The target is the head-tail connector protein from Tissierellales.

Target sequence: MINLQETKEWLRVDYDEDDTQIQLLIDTAETYLRDSIDDFDIKLVNDKFKNKAKLVMLVLVTNWYDNREFTELNVDEKVRYTINSLIQQMKHGYYGDINE

Starting nanobody, the binder (both chains are numbered sequentially): EVQLLESGGGLVQPGGSLRLSCAASGRIFPLLVLAWFRQAPGKERELVSEIDRKGSTKYADSVKGRFTISRDNSKNTLYLQMNSLKPEDTAVYYCNARLVVVGRRLDYWGQGTLVTVSS

In silico complex, binder last:
């Protein structure tokens, strides 16, 4: 969904020393969304859903990366509220007729 | 997604030892909190031991001093060394991984491995 290079551009990181850690956070955000949202891969064909998923991932990775400890996967309170609202939209929103 | 596969269960005599392993799939293993649970027939599943991202451990009182939990992030593997086994340790042992994001918890479970302690 998001790759290492675009994530580093979002983070304004222009060095490579944290690439392994940043990739771990990308993978963690993706795993969480995929495993917590029913029909994730089916919904992903909808551009609104895809854009929300990308935004959620970038915001999570940014907040986790700024935490520097990586032990709690914590986000700021205002960010947590906004992210949870987006996740609820992704779980329950209308994304067109889903064909298999 | 995280898949967990336990191995190392079997039949062992009282006082014996057994080492359980749990292989995990995926690339997020270092961020998981890992645990062993067990369930004896007719009882509820209970926590045996837990190890966090930093390697800090917790043990149920009934296994302290006899069991040792460990993790190897380079091999994506969780271990449980069980020494001085007793008939009361007979149970199906389950590998558990936990991921908490934005206040929400996801648990991943293996299928379990049977440990029987019997003479």
């Amino acid at each position: 969904m998001i790759n290492l290079q675009e994530t580093k551009e979002w983070l304004r990181v222009d060095y490579d020393e944290d690439d392994t850690q940043i990739q771990l956070l990308i993978d963690t955000a993706e795993t969480y969304l995929r495993d917590s949202i029913d029909d994730f891969d089916i919904k992903l064909v909808n551009d609104k859903f895809k854009n929300k998923a990308k935004l959620v991932m970038l915001v999570l990775v940014t907040n986790w990366y700024d935490n520097r400890e990586f032990t709690e996967l914590n986000v700021d309170e205002k960010v947590r509220y906004t992210i949870n609202s987006l996740i609820q939209q992704m779980k329950h929103g209308y994304y067109g007729d889903i064909n298999e | 997604e995280v898949q967990l596969l336990e191995s190392g269960g079997g039949l062992v005599q009282p006082g014996g030892s057994l080492r359980l392993s749990c292989a995990a799939s995926g690339r997020i293993f270092p961020l998981l909190v890992l645990a062993w649970f067990r369930q004896a027939p007719g009882k509820e599943r209970e926590l045996v031991s837990e190890i966090d991202r930093k390697g800090s451990t917790k043990y149920a009182d009934s296994v302290k001093g006899r069991f040792t939990i460990s993790r190897d992030n380079s091999k994506n593997t969780l271990y449980l060394q069980m020494n001085s086994l007793k008939p009361e340790d007979t149970a199906v042992y389950y590998c558990n991984a936990r991921l908490v994001v934005v206040g929400r918890r996801l648990d991943y479970w293996g299928q379990g491995t049977l440990v029987t302690v019997s003479s």

All structures and outcomes described here are computed predictions, and none is a laboratory measurement.

What happens when the binder takes Leu31Ser in CDR1 with Val100Glu and Arg105Lys in CDR3? Predicted affinity falls sharply. Leu31 lies against the target's Leu24, Thr28, Phe70 and Leu73, while Val100 only grazes Leu73 and Arg105 has no lasting partner. The variant cannot be placed reliably. Polar side chains may suit this greasy surface poorly, but the three effects cannot be separated.

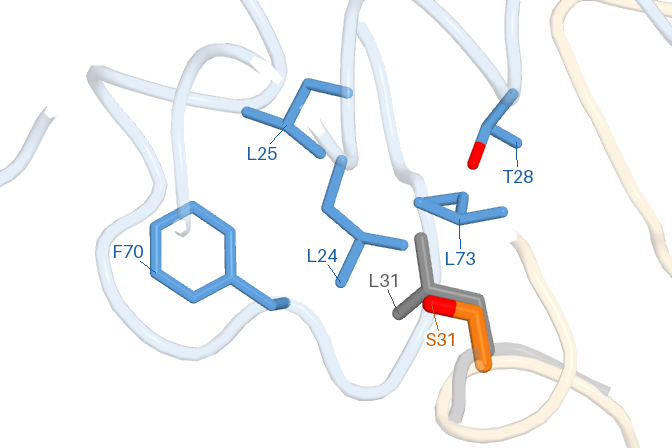
Leu31Ser overlaid on the earlier pose near target Leu24, Thr28, Phe70 and Leu73, with the old side chain gray, the new one orange and target residues blue. Dashes in these pictures mark polar contacts in a single prediction; the text counts only contacts that most of the models share.

How does the starting design respond to Arg27Leu, Arg53Lys and Arg104Tyr, one in each CDR? It comes out far behind in the prediction, with no dependable binding position. Arg27 forms a salt bridge with target Asp27, which leucine cannot do. Arg53 hydrogen-bonds to the backbone of target Thr71, and Arg104 rests on target Tyr32. Disturbing any of these could contribute.

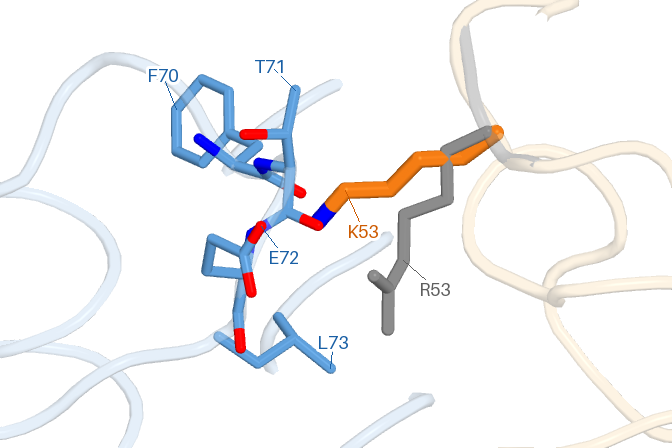
Arg53Lys overlaid on the earlier pose, beside target Phe70, Thr71 and Leu73.

What does Ser56Tyr in CDR2 do alone? Computed binding goes down steeply. Ser56 has no consistent contact with the target, yet the tyrosine variant has no trustworthy placement. The contacts do not explain this result.

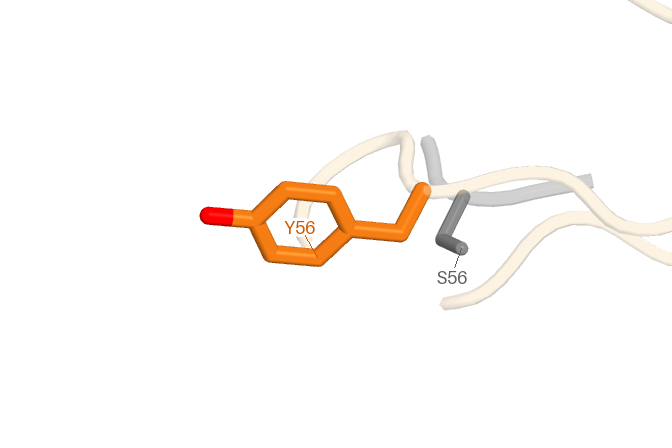
Ser56Tyr, with no target residue near enough to draw.

How does Pro30Arg in CDR1 fare? It comes out behind in the prediction. Both proline and arginine touch target Leu24, so the contacts show no obvious loss. Proline restricts the backbone and may help hold CDR1 in shape.

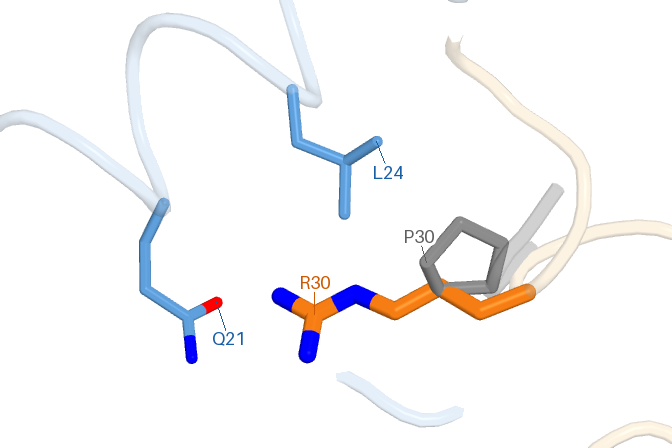
Pro30Arg beside target Gln21 and Leu24.

What follows from Arg53Leu in CDR2? Predicted affinity drops a long way, and the binder's position becomes uncertain. Arg53 touches target Thr71 and hydrogen-bonds to its backbone. Leucine's side chain cannot donate a hydrogen bond, so this single substitution suggests that the target's loop favors a long polar partner.

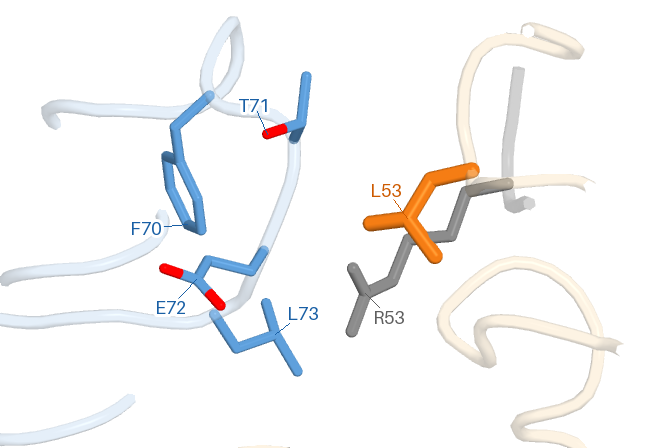
Arg53Leu beside target Phe70, Thr71 and Leu73.

What is the effect of Pro30Tyr in CDR1 with Val101Tyr in CDR3? The pair finishes far behind the starting design in the prediction. Pro30 meets target Leu24, and Val101 nestles among target Tyr32, Leu60 and Trp64. No reliable complex emerges with the tyrosines. A large ring may crowd valine's niche, though losing the proline could also matter.

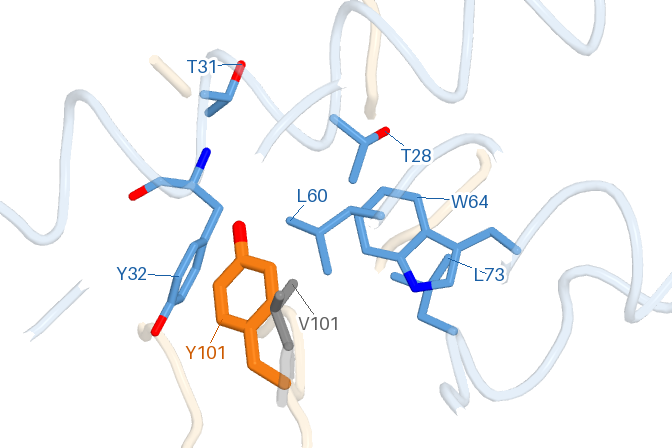
Val101Tyr overlaid on the earlier pose, among target Tyr32, Leu60 and Trp64.

Where do Ile28Leu in CDR1 and Leu99Gly in CDR3 take the design? Computed binding goes far down, and the docking is unresolved. Ile28 lies along the target helix at Asp27, Thr28 and Thr31, and Leu99 covers target Thr28 and Tyr32. Leucine changes the branching at one site while glycine removes the side chain at the other, plausibly loosening the fit to that helix.

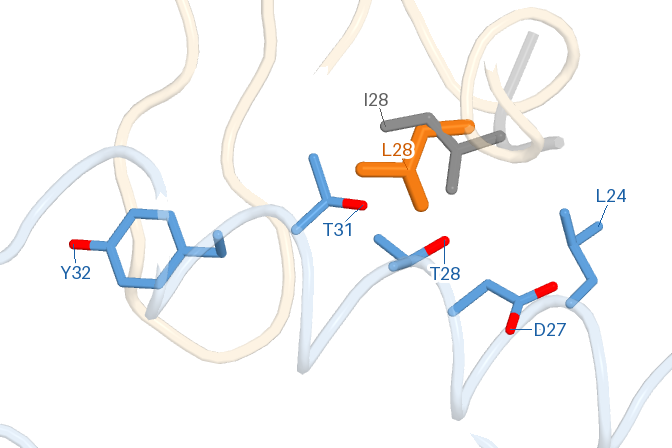
Ile28Leu overlaid on the earlier pose, near target Asp27, Thr28 and Thr31.

What does Leu31Met in CDR1 bring? Predicted affinity rises, making this the best design so far. Methionine keeps leucine's contacts with target Leu24, Thr28 and Leu73 and gives up Phe70. Added contact therefore does not explain the gain. A flexible, unbranched side chain may simply settle more comfortably into this hydrophobic patch.

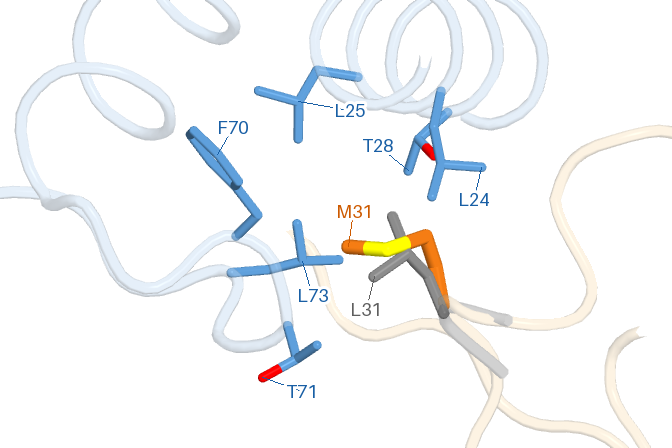
Leu31Met among target Leu24, Thr28, Phe70 and Leu73.

With Met31 in place, how does Arg104Trp in CDR3 compare? It trails badly in the prediction. In the Met31 design, Arg104 touches target Tyr32 and hydrogen-bonds to Asn84, though it sits near the like charge of Lys91. Tryptophan touches all three and Ile87, but lacks that hydrogen bond. The binder's Val102 also loses its hold on target Asn84, and Arg53 fits less closely against target Thr71. The bulky ring may gain its contacts by displacing the loop.

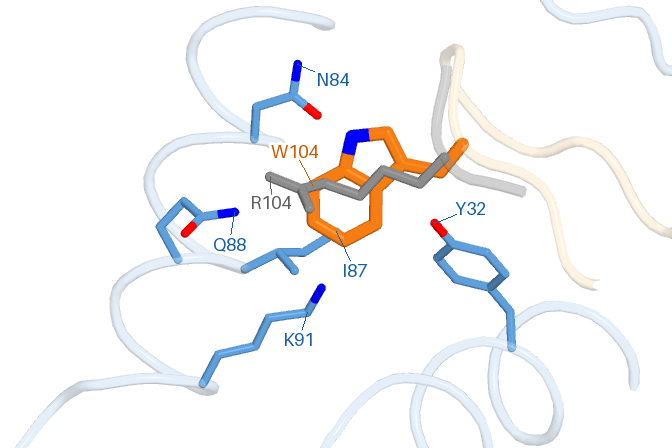
Arg104Trp near target Tyr32, Asn84, Ile87 and Lys91.

What comes of Val100Pro and Arg104Pro together in CDR3? Computed binding goes up, and both prolines join Met31 in the best design so far. Where Val100 only brushed target Leu73, Pro100 rests against it and makes a backbone hydrogen bond to target Trp64. Pro104 replaces arginine's bond to target Asn84 with a backbone bond to Tyr32, lies against Asn84 and Ile87, and removes the positive charge near Lys91.

The other loops adjust too. The binder's Met31 trades target Leu73 for Leu25 and Trp64, Lys54 bonds to the backbone of target Arg68, and Arg53 gives up its bond to target Thr71. The prolines may stiffen CDR3 in a suitable shape, although this trial cannot divide the credit.

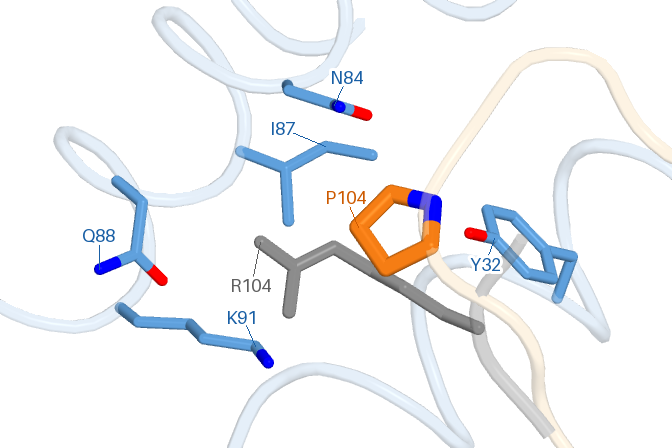
Arg104Pro near target Tyr32, Asn84, Ile87 and Lys91.

How does this design take Asp52Asn in CDR2 with Leu99Ser and Val102Ala in CDR3? Predicted affinity falls heavily. Position 52 skims target Thr71 either way. Leu99 covers target Thr28, Tyr32 and Trp64, whereas serine hardly reaches Tyr32. Val102 touches target Asn63, Val75 and Ile83 and bonds through its backbone to Arg80, while alanine meets Tyr32 and Leu60 instead. The smaller side chains probably leave hydrophobic space unfilled, and the binder's Met31 and Lys54 lose contacts as well.

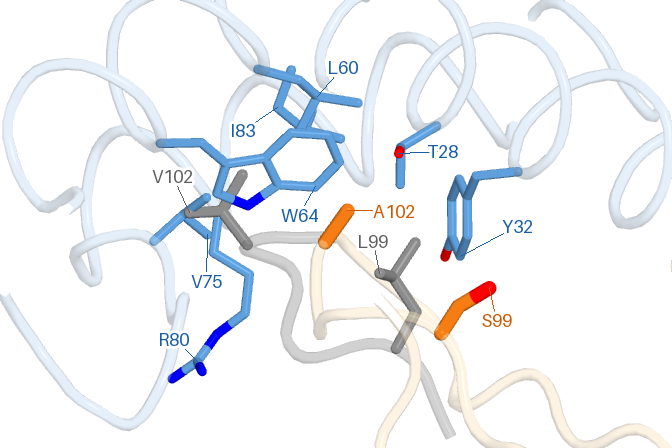
Val102Ala and Leu99Ser near target Thr28, Tyr32, Leu60, Trp64 and Ile83.

What results from Arg53Tyr in CDR2 with Val101Phe in CDR3? The variant lands far behind in the prediction. Arg53 now hydrogen-bonds to the backbone of target Phe70, whereas tyrosine only grazes Arg68 and Phe70. Phe101 leaves valine's niche among target Tyr32, Leu60 and Trp64 and lies against Arg80. This fits the idea that the niche is too small for a ring, but the lost hydrogen bond is another possible cause.

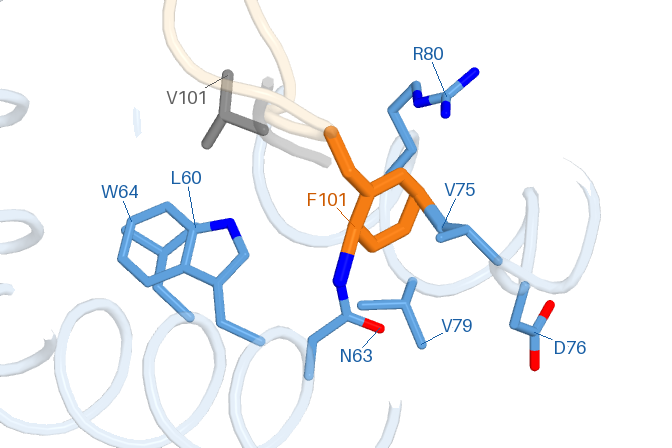
Val101Phe near target Leu60, Trp64 and Arg80.

What does Leu99Tyr in CDR3 do by itself? Computed binding stays about level, and the substitution is not kept. Tyrosine retains leucine's contacts with target Thr28 and Tyr32 but misses Trp64. The binder's Ile28 regains target Asp27, while Arg53, Pro100 and Val101 each lose a contact. The position appears to have room for a ring, with no net benefit here.

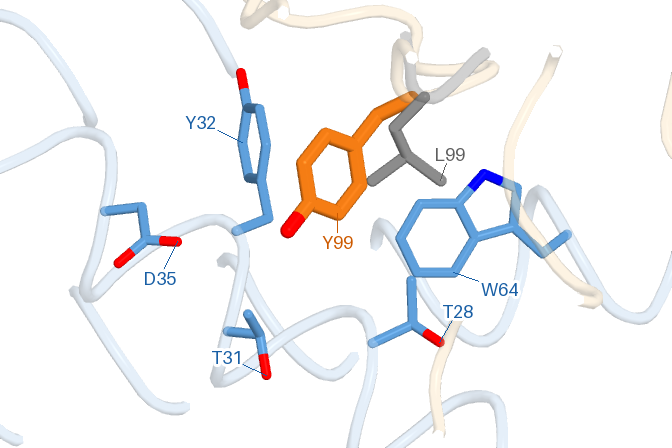
Leu99Tyr near target Thr28, Tyr32 and Trp64.

How do Met31Leu in CDR1, Asp52Asn in CDR2 and Pro104Arg in CDR3 fare together? Predicted affinity falls far below that of the best design so far. Met31 touches target Leu24, Leu25, Thr28 and Trp64, Asp52 skims target Thr71, and Pro104 engages target Tyr32, Asn84 and Ile87. The variant has no credible placement. Leu31 and Arg104 were both in the starting design, but may fit poorly alongside Pro100 or Asn52.

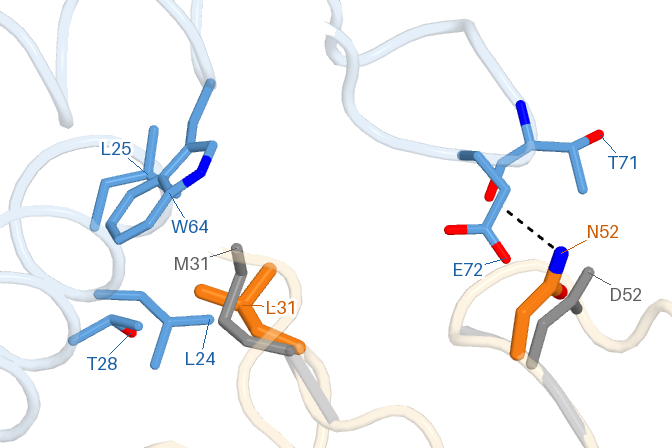
Met31Leu and Asp52Asn near target Leu24, Leu25, Thr28, Trp64 and Thr71.

What does Pro30Arg do in the design carrying Met31, Pro100 and Pro104? Computed binding goes down markedly. Pro30 still touches only target Leu24, yet with arginine the whole complex becomes uncertain. Every replacement tried here has been part of a loss, consistent with proline shaping CDR1.

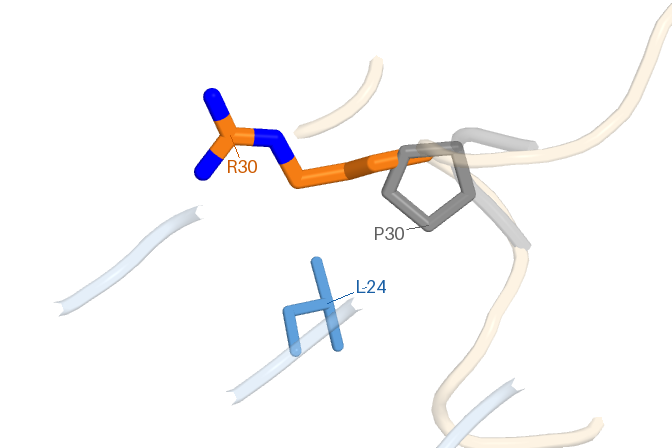
Pro30Arg beside target Leu24.

What is the outcome of Gly103Asp with Pro104Thr in CDR3? The design comes out well behind in the prediction. Gly103 makes only glancing contacts, while aspartate gains a salt bridge with target Arg80 and a hydrogen bond to Asn84. Thr104, however, only grazes target Tyr32, losing proline's backbone bond and its contacts with Asn84 and Ile87. The binder's Met31 and Leu99 both leave target Trp64. A new salt bridge apparently cannot offset this rearrangement.

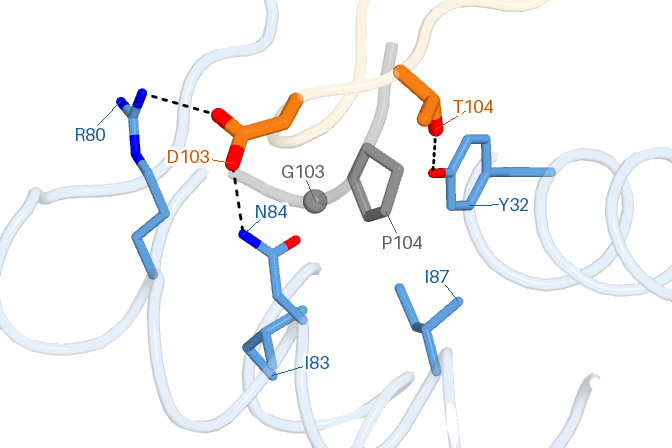
Pro104Thr and Gly103Asp near target Tyr32, Arg80, Asn84 and Ile87.

What happens with Ile28Leu in CDR1, Asp52Lys in CDR2 and Tyr108Asn in CDR3? Predicted affinity drops sharply, and no convincing complex forms in the model. Ile28 rests on target Thr28 and Thr31, Asp52 lightly meets target Thr71, and Tyr108 both covers and hydrogen-bonds to target Asp35. Asparagine may be too short for that role, and Lys52 puts another positive charge beside the binder's Arg53 and Lys54. No single cause can be picked out.

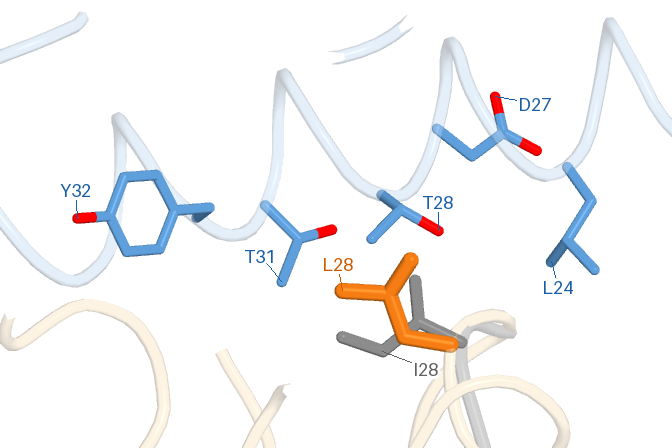
Ile28Leu overlaid on the earlier pose, near target Asp27, Thr28 and Thr31.

How does Pro104Ser in CDR3 perform alone? Computed binding goes down by a wide margin. Serine hardly touches target Tyr32, losing proline's backbone bond there and its contacts with Asn84 and Ile87. The binder's Val102 also slips off target Asn63. This isolates the value of Pro104, probably as both a nonpolar surface and a constraint on the loop.

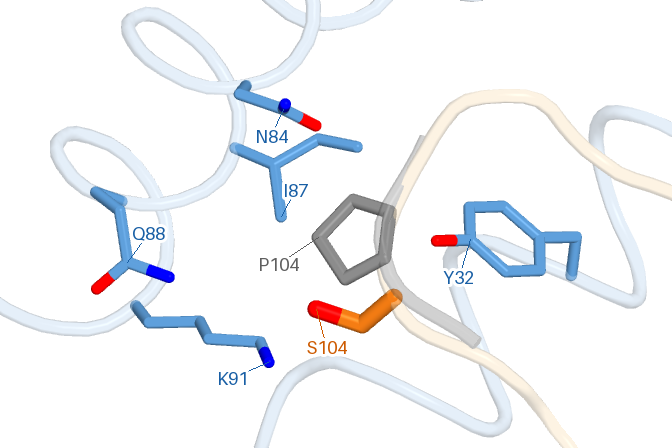
Pro104Ser near target Tyr32, Asn84 and Ile87.

What do Ser56Tyr in CDR2 and Leu99Tyr and Val102Ile in CDR3 do together? They come out ahead in the prediction, and all three are kept. Tyr56 brushes target Thr71, where serine had no partner. Tyr99 gives up target Trp64, keeps Thr28 and Tyr32, and adds a hydrogen bond to the Tyr32 backbone. Ile102 retains valine's contacts with target Asn63 and Val75 and its backbone bond to Arg80, exchanging Ile83 for Leu60 and Leu73.

The binder's Asp52 also gains a hydrogen bond to target Thr71, and Arg53 one to the backbone of target Asn67. Isoleucine's extra carbon may fill the hydrophobic site better, but it is never tested alone. Since Leu99Tyr alone was neutral and Ser56Tyr lowered predicted affinity in the starting design, the gain belongs to the combination.

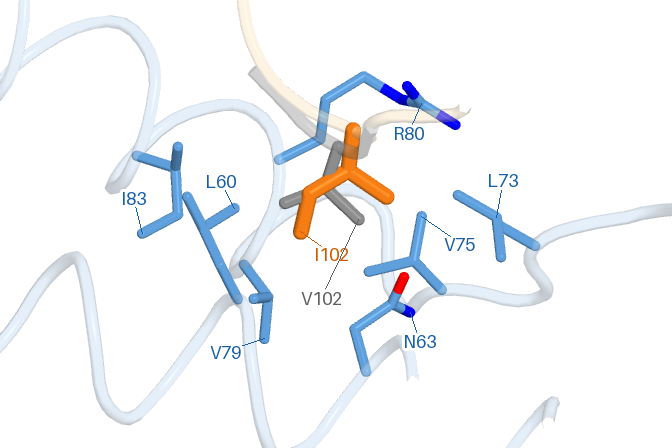
Val102Ile among target Leu60, Asn63, Leu73, Val75 and Arg80.

This is the best design overall, far ahead of the start in the prediction and with a confidently modelled interface. It carries Leu31Met, Ser56Tyr, Leu99Tyr, Val100Pro, Val102Ile and Arg104Pro.

Final sequence: EVQLLESGGGLVQPGGSLRLSCAASGRIFPMLVLAWFRQAPGKERELVSEIDRKGYTKYADSVKGRFTISRDNSKNTLYLQMNSLKPEDTAVYYCNARYPVIGPRLDYWGQGTLVTVSS

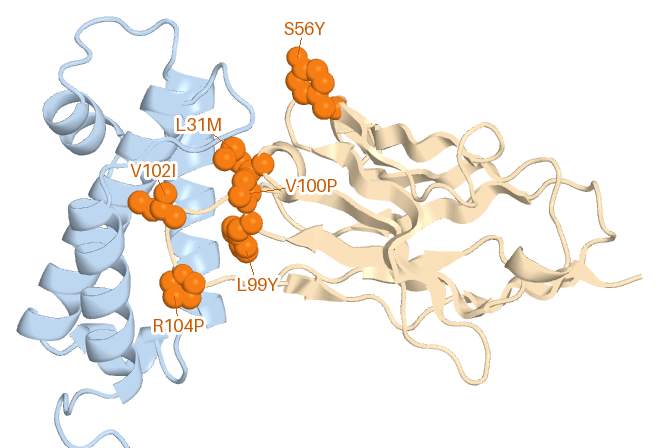
The final complex, with the target pale blue, the binder pale orange and side chains that differ from the start as orange spheres.

The predictions favor a binder that covers the target's hydrophobic helical surface with closely fitted side chains. Binder Met31 suits target Leu24, Leu25, Thr28 and Trp64, with Ile28 alongside on Thr28 and Thr31. Binder position 99 accepts leucine or tyrosine against target Thr28 and Tyr32. Compact Val101 fits among target Tyr32, Leu60 and Trp64, and Ile102 reaches target Leu60, Leu73 and Val75. Prolines at binder positions 30, 100 and 104 probably hold the loops in shape, with the clearest evidence at 30 and 104.

Around this core, the favored design keeps polar partners: binder Arg27 for target Asp27, Tyr108 for target Asp35, and Asp52, Arg53 and Lys54 for the target stretch from Asn67 to Thr71. The predictions argue against arginine at binder position 30, leucine at 53, and serine or tryptophan at 104. On the weaker evidence of combined substitutions, they also disfavor rings at 101 and very small side chains at 31, 99 and 102.